Substitutions in a minibinder against Cerebellin 10

The target is Cerebellin 10 from Percomorphaceae, possibly a single domain of it.

Target sequence: LLSSVSVKQVAFSASLLAAGSGTVGPFNTHTPLVFRRVVSNIGNAYNPHTGFFIAPVRGAYHFEFYIGAHGHGAHPTGAVLIKNGEHIFIAYEHQNSHFGSSANGATLLLEVGDVVFLRQWVNSRIFDNENHHSTFSGHLLFTM

Starting binder sequence: DLREYLRRIVKNLLKIYRNQDDDDDDFDILFKFLKDILKFLDRDDDDDDDDLIKILKKRLDDFDIDDDDDSSYKARWAKAIIKFLKEQIERYQ

Predicted structure:
Amino acid sequence: LLSSVSVKQVAFSASLLAAGSGTVGPFNTHTPLVFRRVVSNIGNAYNPHTGFFIAPVRGAYHFEFYIGAHGHGAHPTGAVLIKNGEHIFIAYEHQNSHFGSSANGATLLLEVGDVVFLRQWVNSRIFDNENHHSTFSGHLLFTM
Amino acid sequence: DLREYLRRIVKNLLKIYRNQDDDDDDFDILFKFLKDILKFLDRDDDDDDDDLIKILKKRLDDFDIDDDDDSSYKARWAKAIIKFLKEQIERYQ
């Protein structure tokens, strides 16, 4: 029998605020969104200071993200999954009251050094508190 | 090879902002700086790795951005990118 191929272990989950309750944004430009509370960071491919996931090996990776905000007539909640500079998918919601949320996810082929992160939509607000509403997670499915 | 890895990283970082002209916000300051770093990485194929590391560390240490206004989030993020690049160089050694 062929020996099994050794699989590199890469996975992370992070929520938006390091502590407490608050809202990120609004900003007058599309702005990198940094998830500061690390729940797991196996393989150390996610950086909670830059907000970047950087692929350490070529492979298929899965990402998902969840955002929410208290409603505001002038400010949506929105974040875009970006690969290097390419808009992949958006999570977006806008209502004038209550609390709204949105989520999305993607499976991507990444090369070594590819940068994946969330970009906060211009003029939007994203909320979090000790219940950890707004999150970013990803993991390697298999090497290629 | 540190030079190729850093070139790849810096190129990918520059793609993050490619839809905006160079303007006057903190992201523009960072990305103009990264463009200069990429030009440096492209020019000196014959440099000794020790010399490359020394020059890159100096350039990254010299990066300066004002973070004392209401938009300091962007400036602090830019500093985090610079710190990240310094850490990549350290791991190479």
């Amino acid at each position: 029998l062929l020996s099994s191929v050794s699989v590199k272990q890469v996975a992370f989950s992070a929520s938006l605020l390091a502590a407490g309750s608050g809202t990120v944004g609004p900003f007058n430009t599309h702005t990198p969104l940094v998830f500061r509370r690390v729940v797991s960071n196996i393989g150390n491919a996610y950086n909670p200071h830059t907000g970047f996931f950087i692929a350490p090996v070529r492979g298929a990776y899965h990402f998902e993200f969840y955002i929410g905000a208290h409603g505001h007539g002038a400010h949506p909640t929105g974040a875009v999954l970006i690969k290097n500079g390419e808009h992949i998918f958006i999570a977006y919601e806008h209502q004038n009251s209550h609390f709204g949320s949105s989520a999305n996810g993607a499976t991507l082929l990444l090369e070594v050094g590819d940068v994946v992160f969330l970009r906060q939509w211009v003029n939007s607000r994203i909320f979090d508190n000790e219940n950890h509403h707004s999150t970013f997670s990803g993991h390697l499915l298999f090497t290629m | 090879d540190l030079r190729e890895y850093l070139r790849r990283i810096v190129k990918n970082l520059l793609k993050i902002y490619r839809n905006q002209d160079d303007d006057d916000d903190d992201f523009d300051i960072l990305f103009k700086f990264l463009k200069d770093i990429l030009k440096f990485l492209d020019r000196d194929d014959d440099d000794d790795d020790d010399d490359l590391i020394k020059i890159l560390k100096k350039r990254l240490d010299d990066f300066d951005i004002d973070d004392d206004d209401d938009s300091s989030y962007k400036a602090r993020w830019a500093k985090a990118i610079i710190k990240f690049l310094k850490e990549q160089i350290e791991r190479y050694q």

Every structure and every effect on binding described here is predicted by computation, not measured.

Problem: The starting binder is the reference until a mutant improves on it. Its N12, in helix 1, rests against target N84 and hydrogen-bonds to the backbone of target G113. What does N12H do?

Solution: Computed binding goes down sharply. H12 hydrogen-bonds to target N84 and D114 and touches N84 and V115, but the G113 bond is gone, and binder I9 loses target I54 and G113. The ring may keep the helix from seating closely.

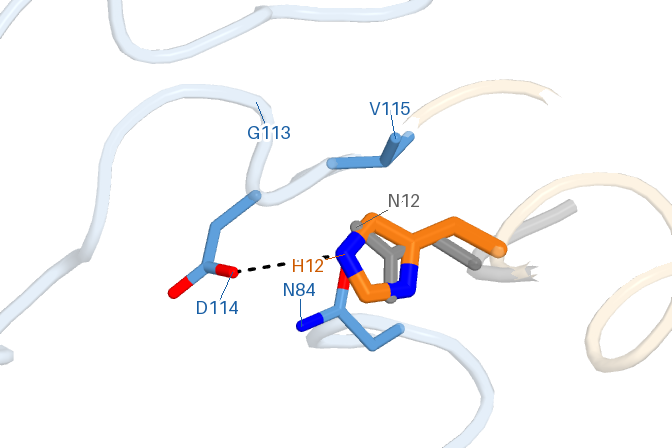
N12H beside target N84, G113, D114 and V115, with the old side chain gray, the new one orange and target residues blue. Each close-up shows one of several predicted models, with close polar atoms joined by dashes; the discussion ignores those that don't recur across predictions.

Problem: Binder K15, in helix 1, also lies against target N84. How does K15L fare?

Solution: Predicted binding is about the same, and the reference stands. Leucine keeps the N84 contact, while binder N12 gains a hydrogen bond to that residue and binder D22 meets target T29. The lysine's charge seems dispensable.

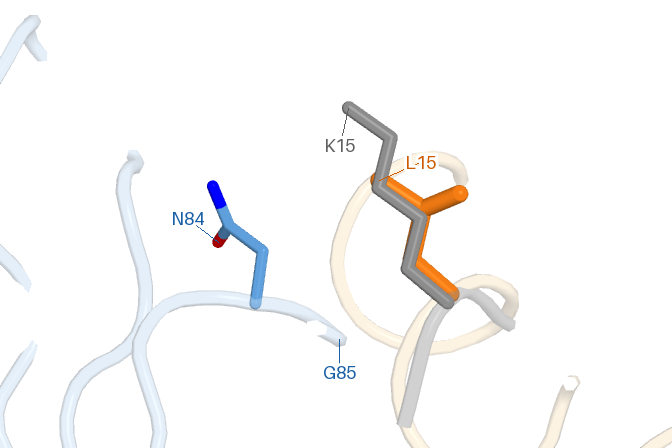
K15L with target N84 and G85.

Problem: Binder I9, in helix 1, fits against target I54 and G113. What follows from I9L?

Solution: The model sees little difference, so I9 stays. Leucine only grazes target I54, G113 and V115, which suggests that a nonpolar side chain of the same size can serve despite looser contact.

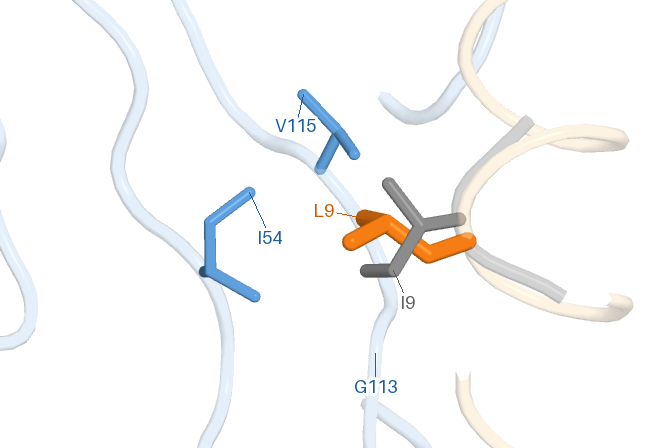
I9L with target I54, G113 and V115.

Problem: N12D puts an acid in place of the binder amide that touches target N84 and bonds to the G113 backbone. What is the effect?

Solution: The substitution is expected to hurt and is dropped. D12 hardly reaches target N84, the backbone bond disappears, and binder I9 loses its contacts. Aspartate cannot donate a hydrogen bond and histidine has a different shape, so the site probably favors both asparagine's donor group and its size.

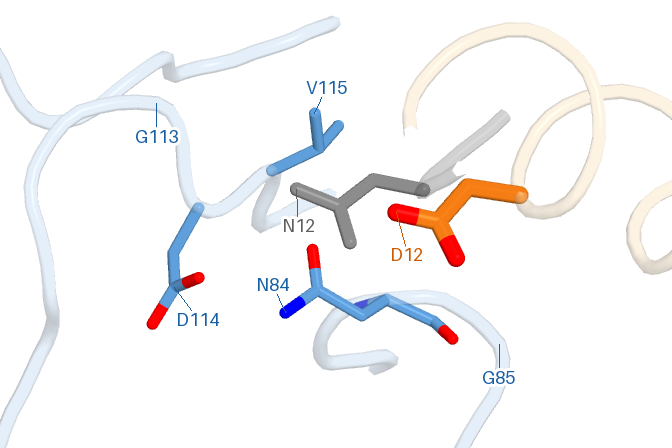
N12D with target N84, G113, D114 and V115.

Problem: In binder helix 1, L13 touches target F52 and K15 touches target N84. In helix 4, I81 sits against target T50 and F52. What happens with L13Y/K15Y/I81S?

Solution: This mutant is far less likely to bind, by the model, which cannot place it reliably on the target. Changing two nonpolar partners of target F52 may disrupt the central patch, though no single substitution can be blamed.

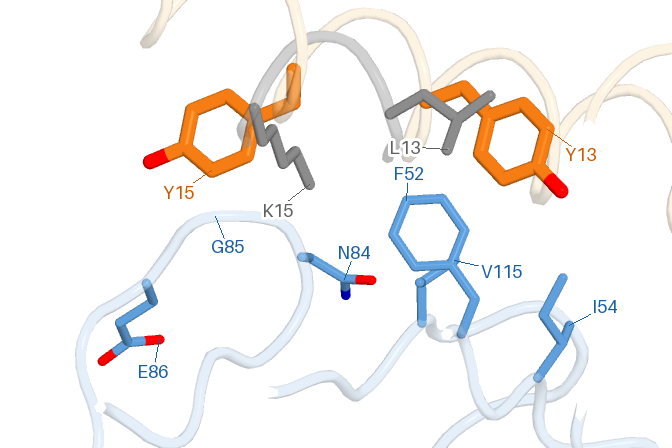
L13Y and K15Y with target F52, I54, N84 and V115.

Problem: Binder R18, in a loop, just brushes target G85. What does R18Y bring?

Solution: Computed binding holds roughly level, and the reference is unchanged. The tyrosine finds no lasting partner on the target, so this position appears to contribute little.

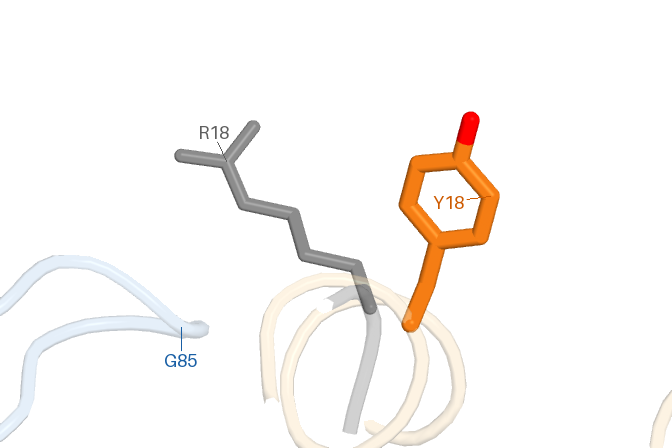
R18Y near target G85.

Problem: I9M gives the binder an unbranched side chain where isoleucine meets target I54 and G113. How does it compare?

Solution: The mutant is predicted to bind worse and is set aside. M9 keeps target I54 but loses G113, while binder R8 gains a salt bridge to target D114. Since leucine is tolerated with even lighter contact, the cost may lie in methionine's length or flexibility.

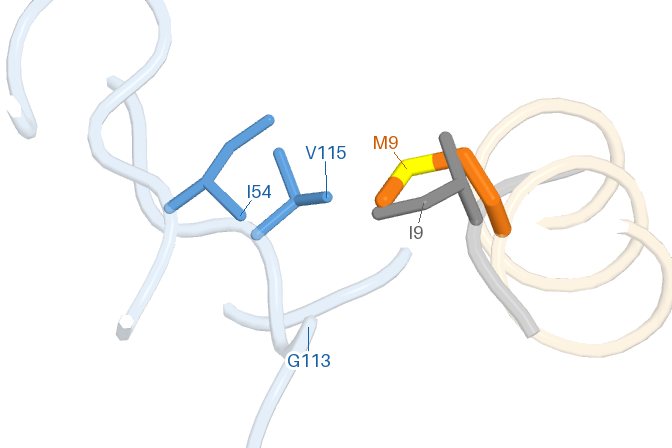
I9M with target I54, G113 and V115.

Problem: Binder I81 contacts target T50 and F52 from helix 4. What comes of I81Y?

Solution: Computed binding goes down, so I81 stays. The binder shifts on the target, leaving Y81 only skimming target V115. Binder I9, N12 and F84 find new partners in target V112, D114 and G113, respectively, but I9 loses its original contacts and N12 its backbone bond. The tyrosine is probably too large for the original fit.

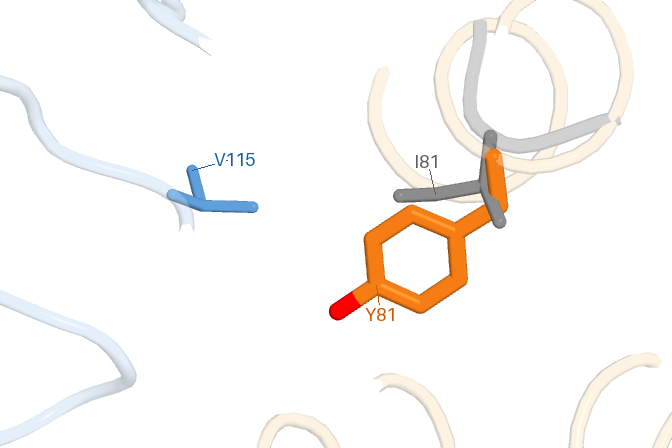
I81Y near target V115, with the old binder laid onto the new pose.

Problem: Binder W77, in helix 4, lies against target P32, T50 and F52 and hydrogen-bonds to the T50 backbone. Binder K15 touches target N84, and R18 grazes target G85. What does K15Q/R18S/W77Y do?

Solution: It is expected neither to help nor to hurt, and is not adopted. Y77 keeps the tryptophan's contacts, bond included, and adds target V34. Q15 still meets target N84, while S18 has no stable partner. Binder N12 gains a bond to target N84, and binder I9 loses target I54. Another aromatic hydrogen-bond donor seems able to fill position 77, at least in this combination.

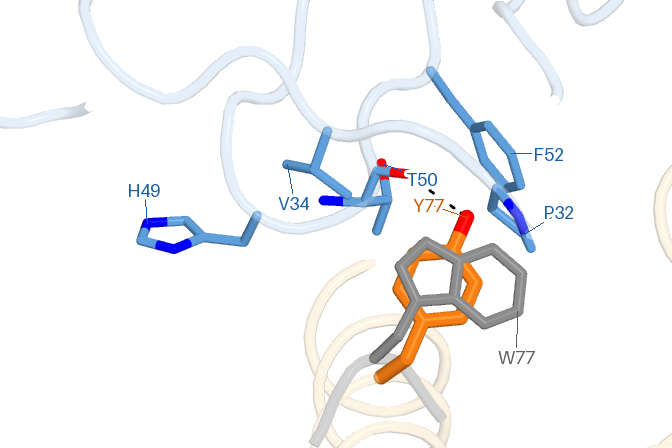
W77Y with target P32, V34, T50 and F52.

Problem: Binder I16, in helix 1, touches target F52, N84 and F117, and its backbone bonds to target N84 and R119. In helix 4, I81 meets target T50 and F52, and F84 meets target I54. How does I16F/I81W/F84L fare?

Solution: It is predicted to bind far worse, and no dependable bound arrangement emerges. Two larger rings may crowd target F52, in keeping with I81Y, but the three effects cannot be separated.

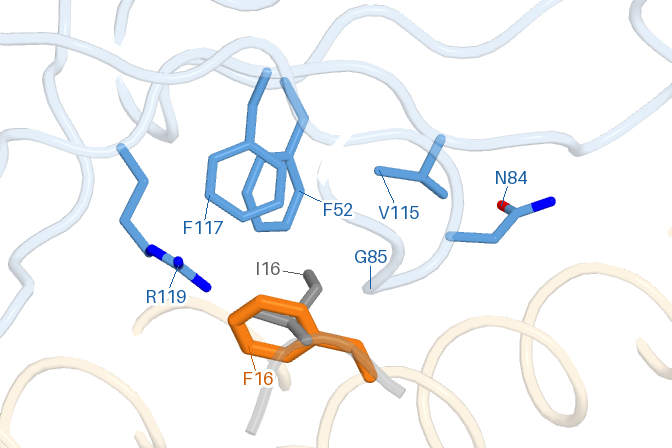
I16F with target F52, N84, F117 and R119.

Problem: Binder R8, in helix 1, hydrogen-bonds to the backbone of target V112. What is the result of R8W?

Solution: The mutant is less likely to bind, by the model, and R8 stays. W8 leans on target V112 and G113 without that bond. Binder I9 loses target I54 and G113, and binder N12 no longer rests on target N84, although binder Y73 and K74 gain contacts with target V24, V34 and F27. The bulky ring plausibly loosens the seating of helix 1.

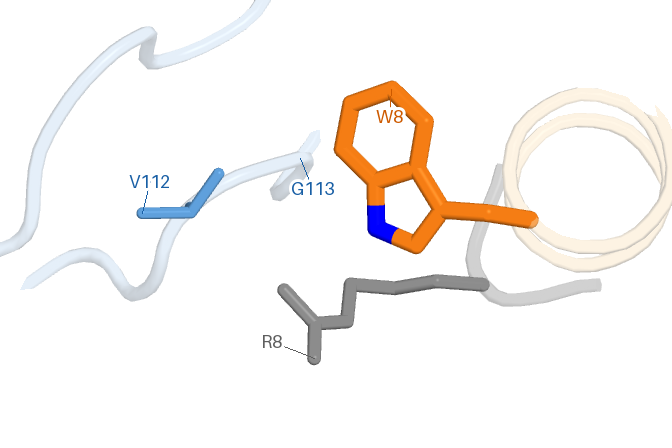
R8W with target V112 and G113.

Problem: Binder K15 touches target N84, binder F27 in helix 2 touches target P32, and binder A80 in helix 4 touches target H49. What follows from K15Q/F27L/A80L?

Solution: Computed binding falls steeply, and the model settles on no trustworthy placement. K15Q is tolerated in another combination, so crowding at position 80 or loss of the ring at 27 is the likelier cause, though neither is tested alone.

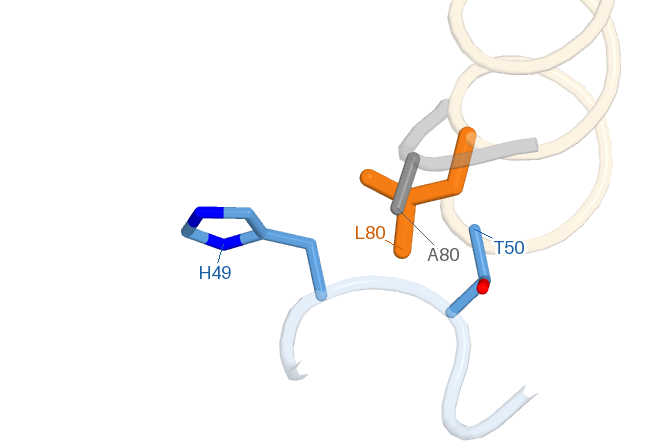
A80L with target H49 and T50.

Problem: R18Q/F27L/I81E changes the binder residues that respectively brush target G85, touch target P32, and lie against target T50 and F52. What happens?

Solution: Together the substitutions are expected to hurt, and none is kept. Q18 and L27 make no lasting contact, while E81 still meets target T50 and F52. Binder I16 loses its bond to target R119 and binder Y73 loses target T31, while new contacts form with target N84, N47 and N44. A charge beside target F52 and the lost P32 contact could both contribute.

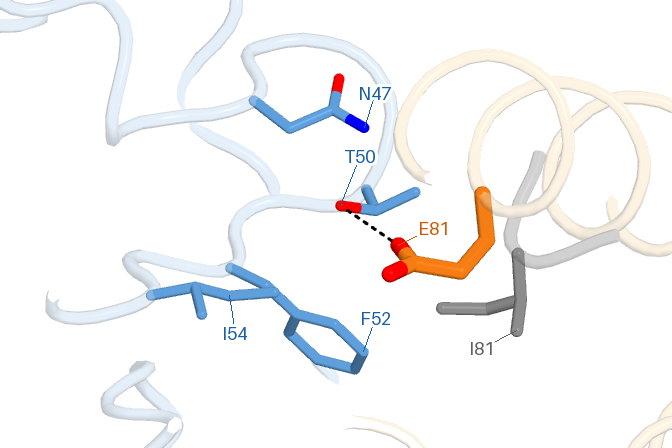
I81E with target N47, T50, F52 and I54.

Problem: Binder Y17, in helix 1, has no persistent contact with the target. What does removing its hydroxyl with Y17F do?

Solution: The mutant is predicted to bind better and becomes the reference. F17 does not engage the target either, so contacts do not explain the gain. A more nonpolar ring might suit the binder's own packing.

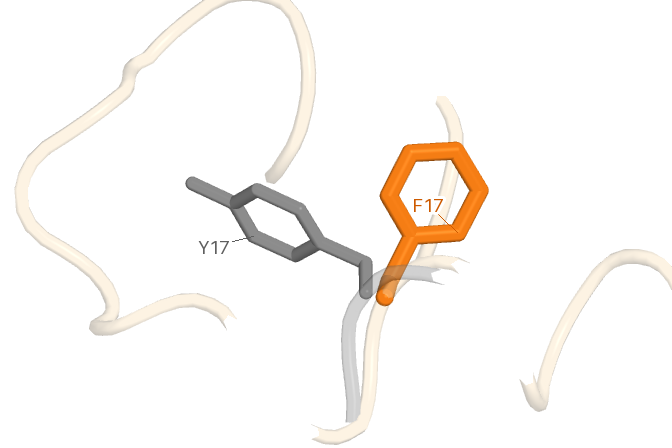
Y17F, with no target residue close enough to draw.

Problem: Binder Y5 in helix 1, D23 in a loop and A78 in helix 4 all lack a regular partner on the target. How does Y5F/D23Q/A78V fare on top of Y17F?

Solution: Computed binding goes up, and all three substitutions join the reference. None of the new residues holds a target contact, but binder K74 gains a hydrogen bond to target N28. An indirect effect through the binder's fold is possible, and the credit belongs to the group.

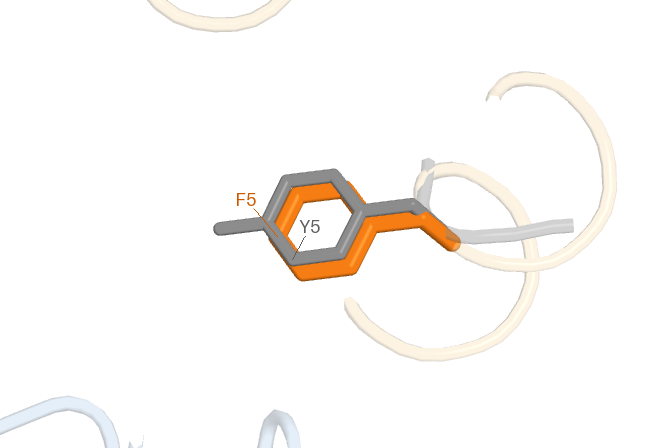
Y5F, with no target residue near enough to show.

Problem: In this reference, binder Y73 in helix 4 touches target V24, F27 and T31 and bonds to the backbone of target P32 and V34. Binder A80 meets target H49 and T50, and binder loop residue D22 grazes target T29. What does D22S/Y73L/A80E do?

Solution: The mutant is predicted to bind worse and is dropped. L73 retains only target F27, E80 only target H49, and S22 has no steady partner. Binder K74 loses target N28 and T31, although binder I16 gains contact with target N84 and V115. Leucine cannot replace tyrosine's hydrogen bonds, a plausible cost, but the other substitutions may share the blame.

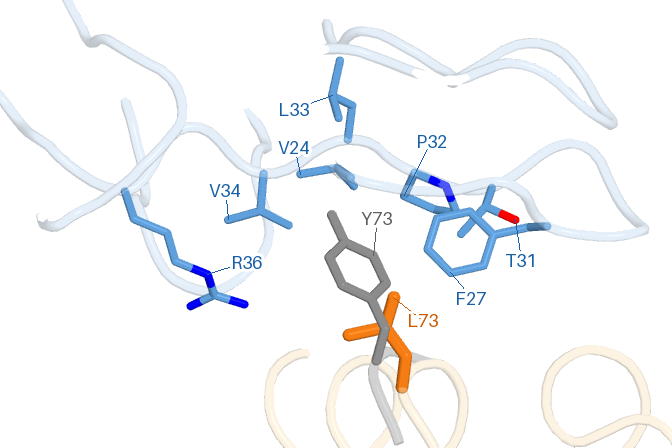
Y73L with target V24, F27, T31, P32 and V34.

Problem: Binder V10, in helix 1, makes no sustained target contact. What comes of V10T?

Solution: Predicted binding barely moves, and V10 stays. Threonine likewise has no target partner, and its similar branched shape may explain why it is tolerated.

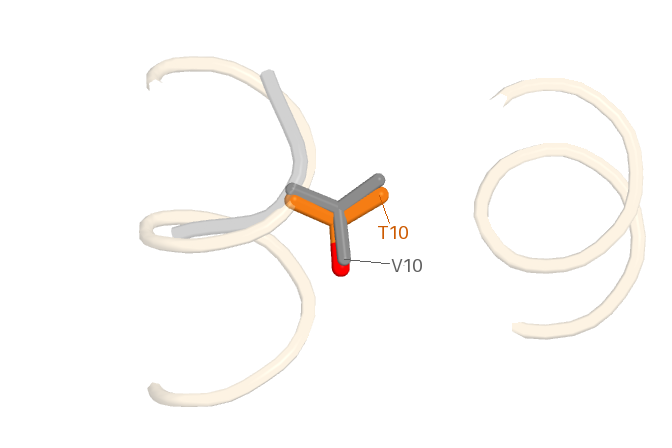
V10T, with no target residue within drawing range.

Problem: Binder I82, in helix 4, has no consistent contact with the target. How does I82F compare?

Solution: The substitution is expected to hurt and is not kept. F82 gains no target contact, so the interface offers no explanation. The larger ring may disturb packing within the binder.

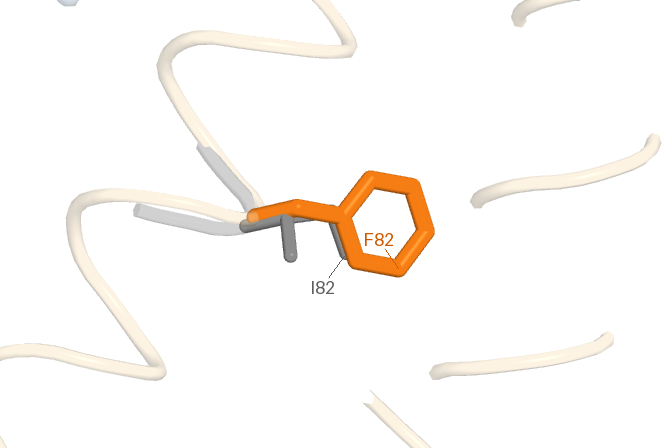
I82F, with no target residue close enough to appear.

The best design carries Y5F/Y17F/D23Q/A78V. It is predicted to bind far better than the starting binder, and its interface is modelled with confidence.

Final binder sequence: DLREFLRRIVKNLLKIFRNQDDQDDDFDILFKFLKDILKFLDRDDDDDDDDLIKILKKRLDDFDIDDDDDSSYKARWVKAIIKFLKEQIERYQ

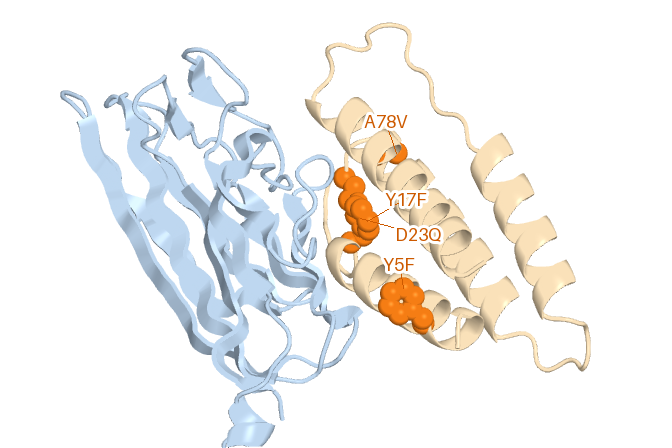
The whole final complex, with the target pale blue, the binder pale orange and the side chains that differ from the start as orange spheres.

The predictions favor a binder that surrounds target F52 with L13, I16, W77 and I81, and covers target I54 with I9 and F84. Binder position 9 suits a branched aliphatic side chain, isoleucine or leucine. Position 81 does best with isoleucine among the residues tried, and position 77 appears to accept tryptophan or tyrosine, both able to bond to the target T50 backbone.

Around this patch, the favored design reaches the target backbone with hydrogen bonds from binder R8 to V112, N12 to G113, and Y73 to P32 and V34. It also sets binder K74 against the target loop from F27 to T31, and keeps a ring at binder position 27 and a small residue at 80, although the evidence for positions 27, 73 and 80 comes from combined substitutions. Binder positions 10, 15 and 18 tolerate the changes tried outside the losing combinations.

The model disfavors histidine or aspartate at binder position 12, methionine at 9, and large rings at 8, 81 and 82. Its gains come from leaving the contact residues in place and changing positions with no steady target contact, mostly toward more nonpolar side chains in the helices.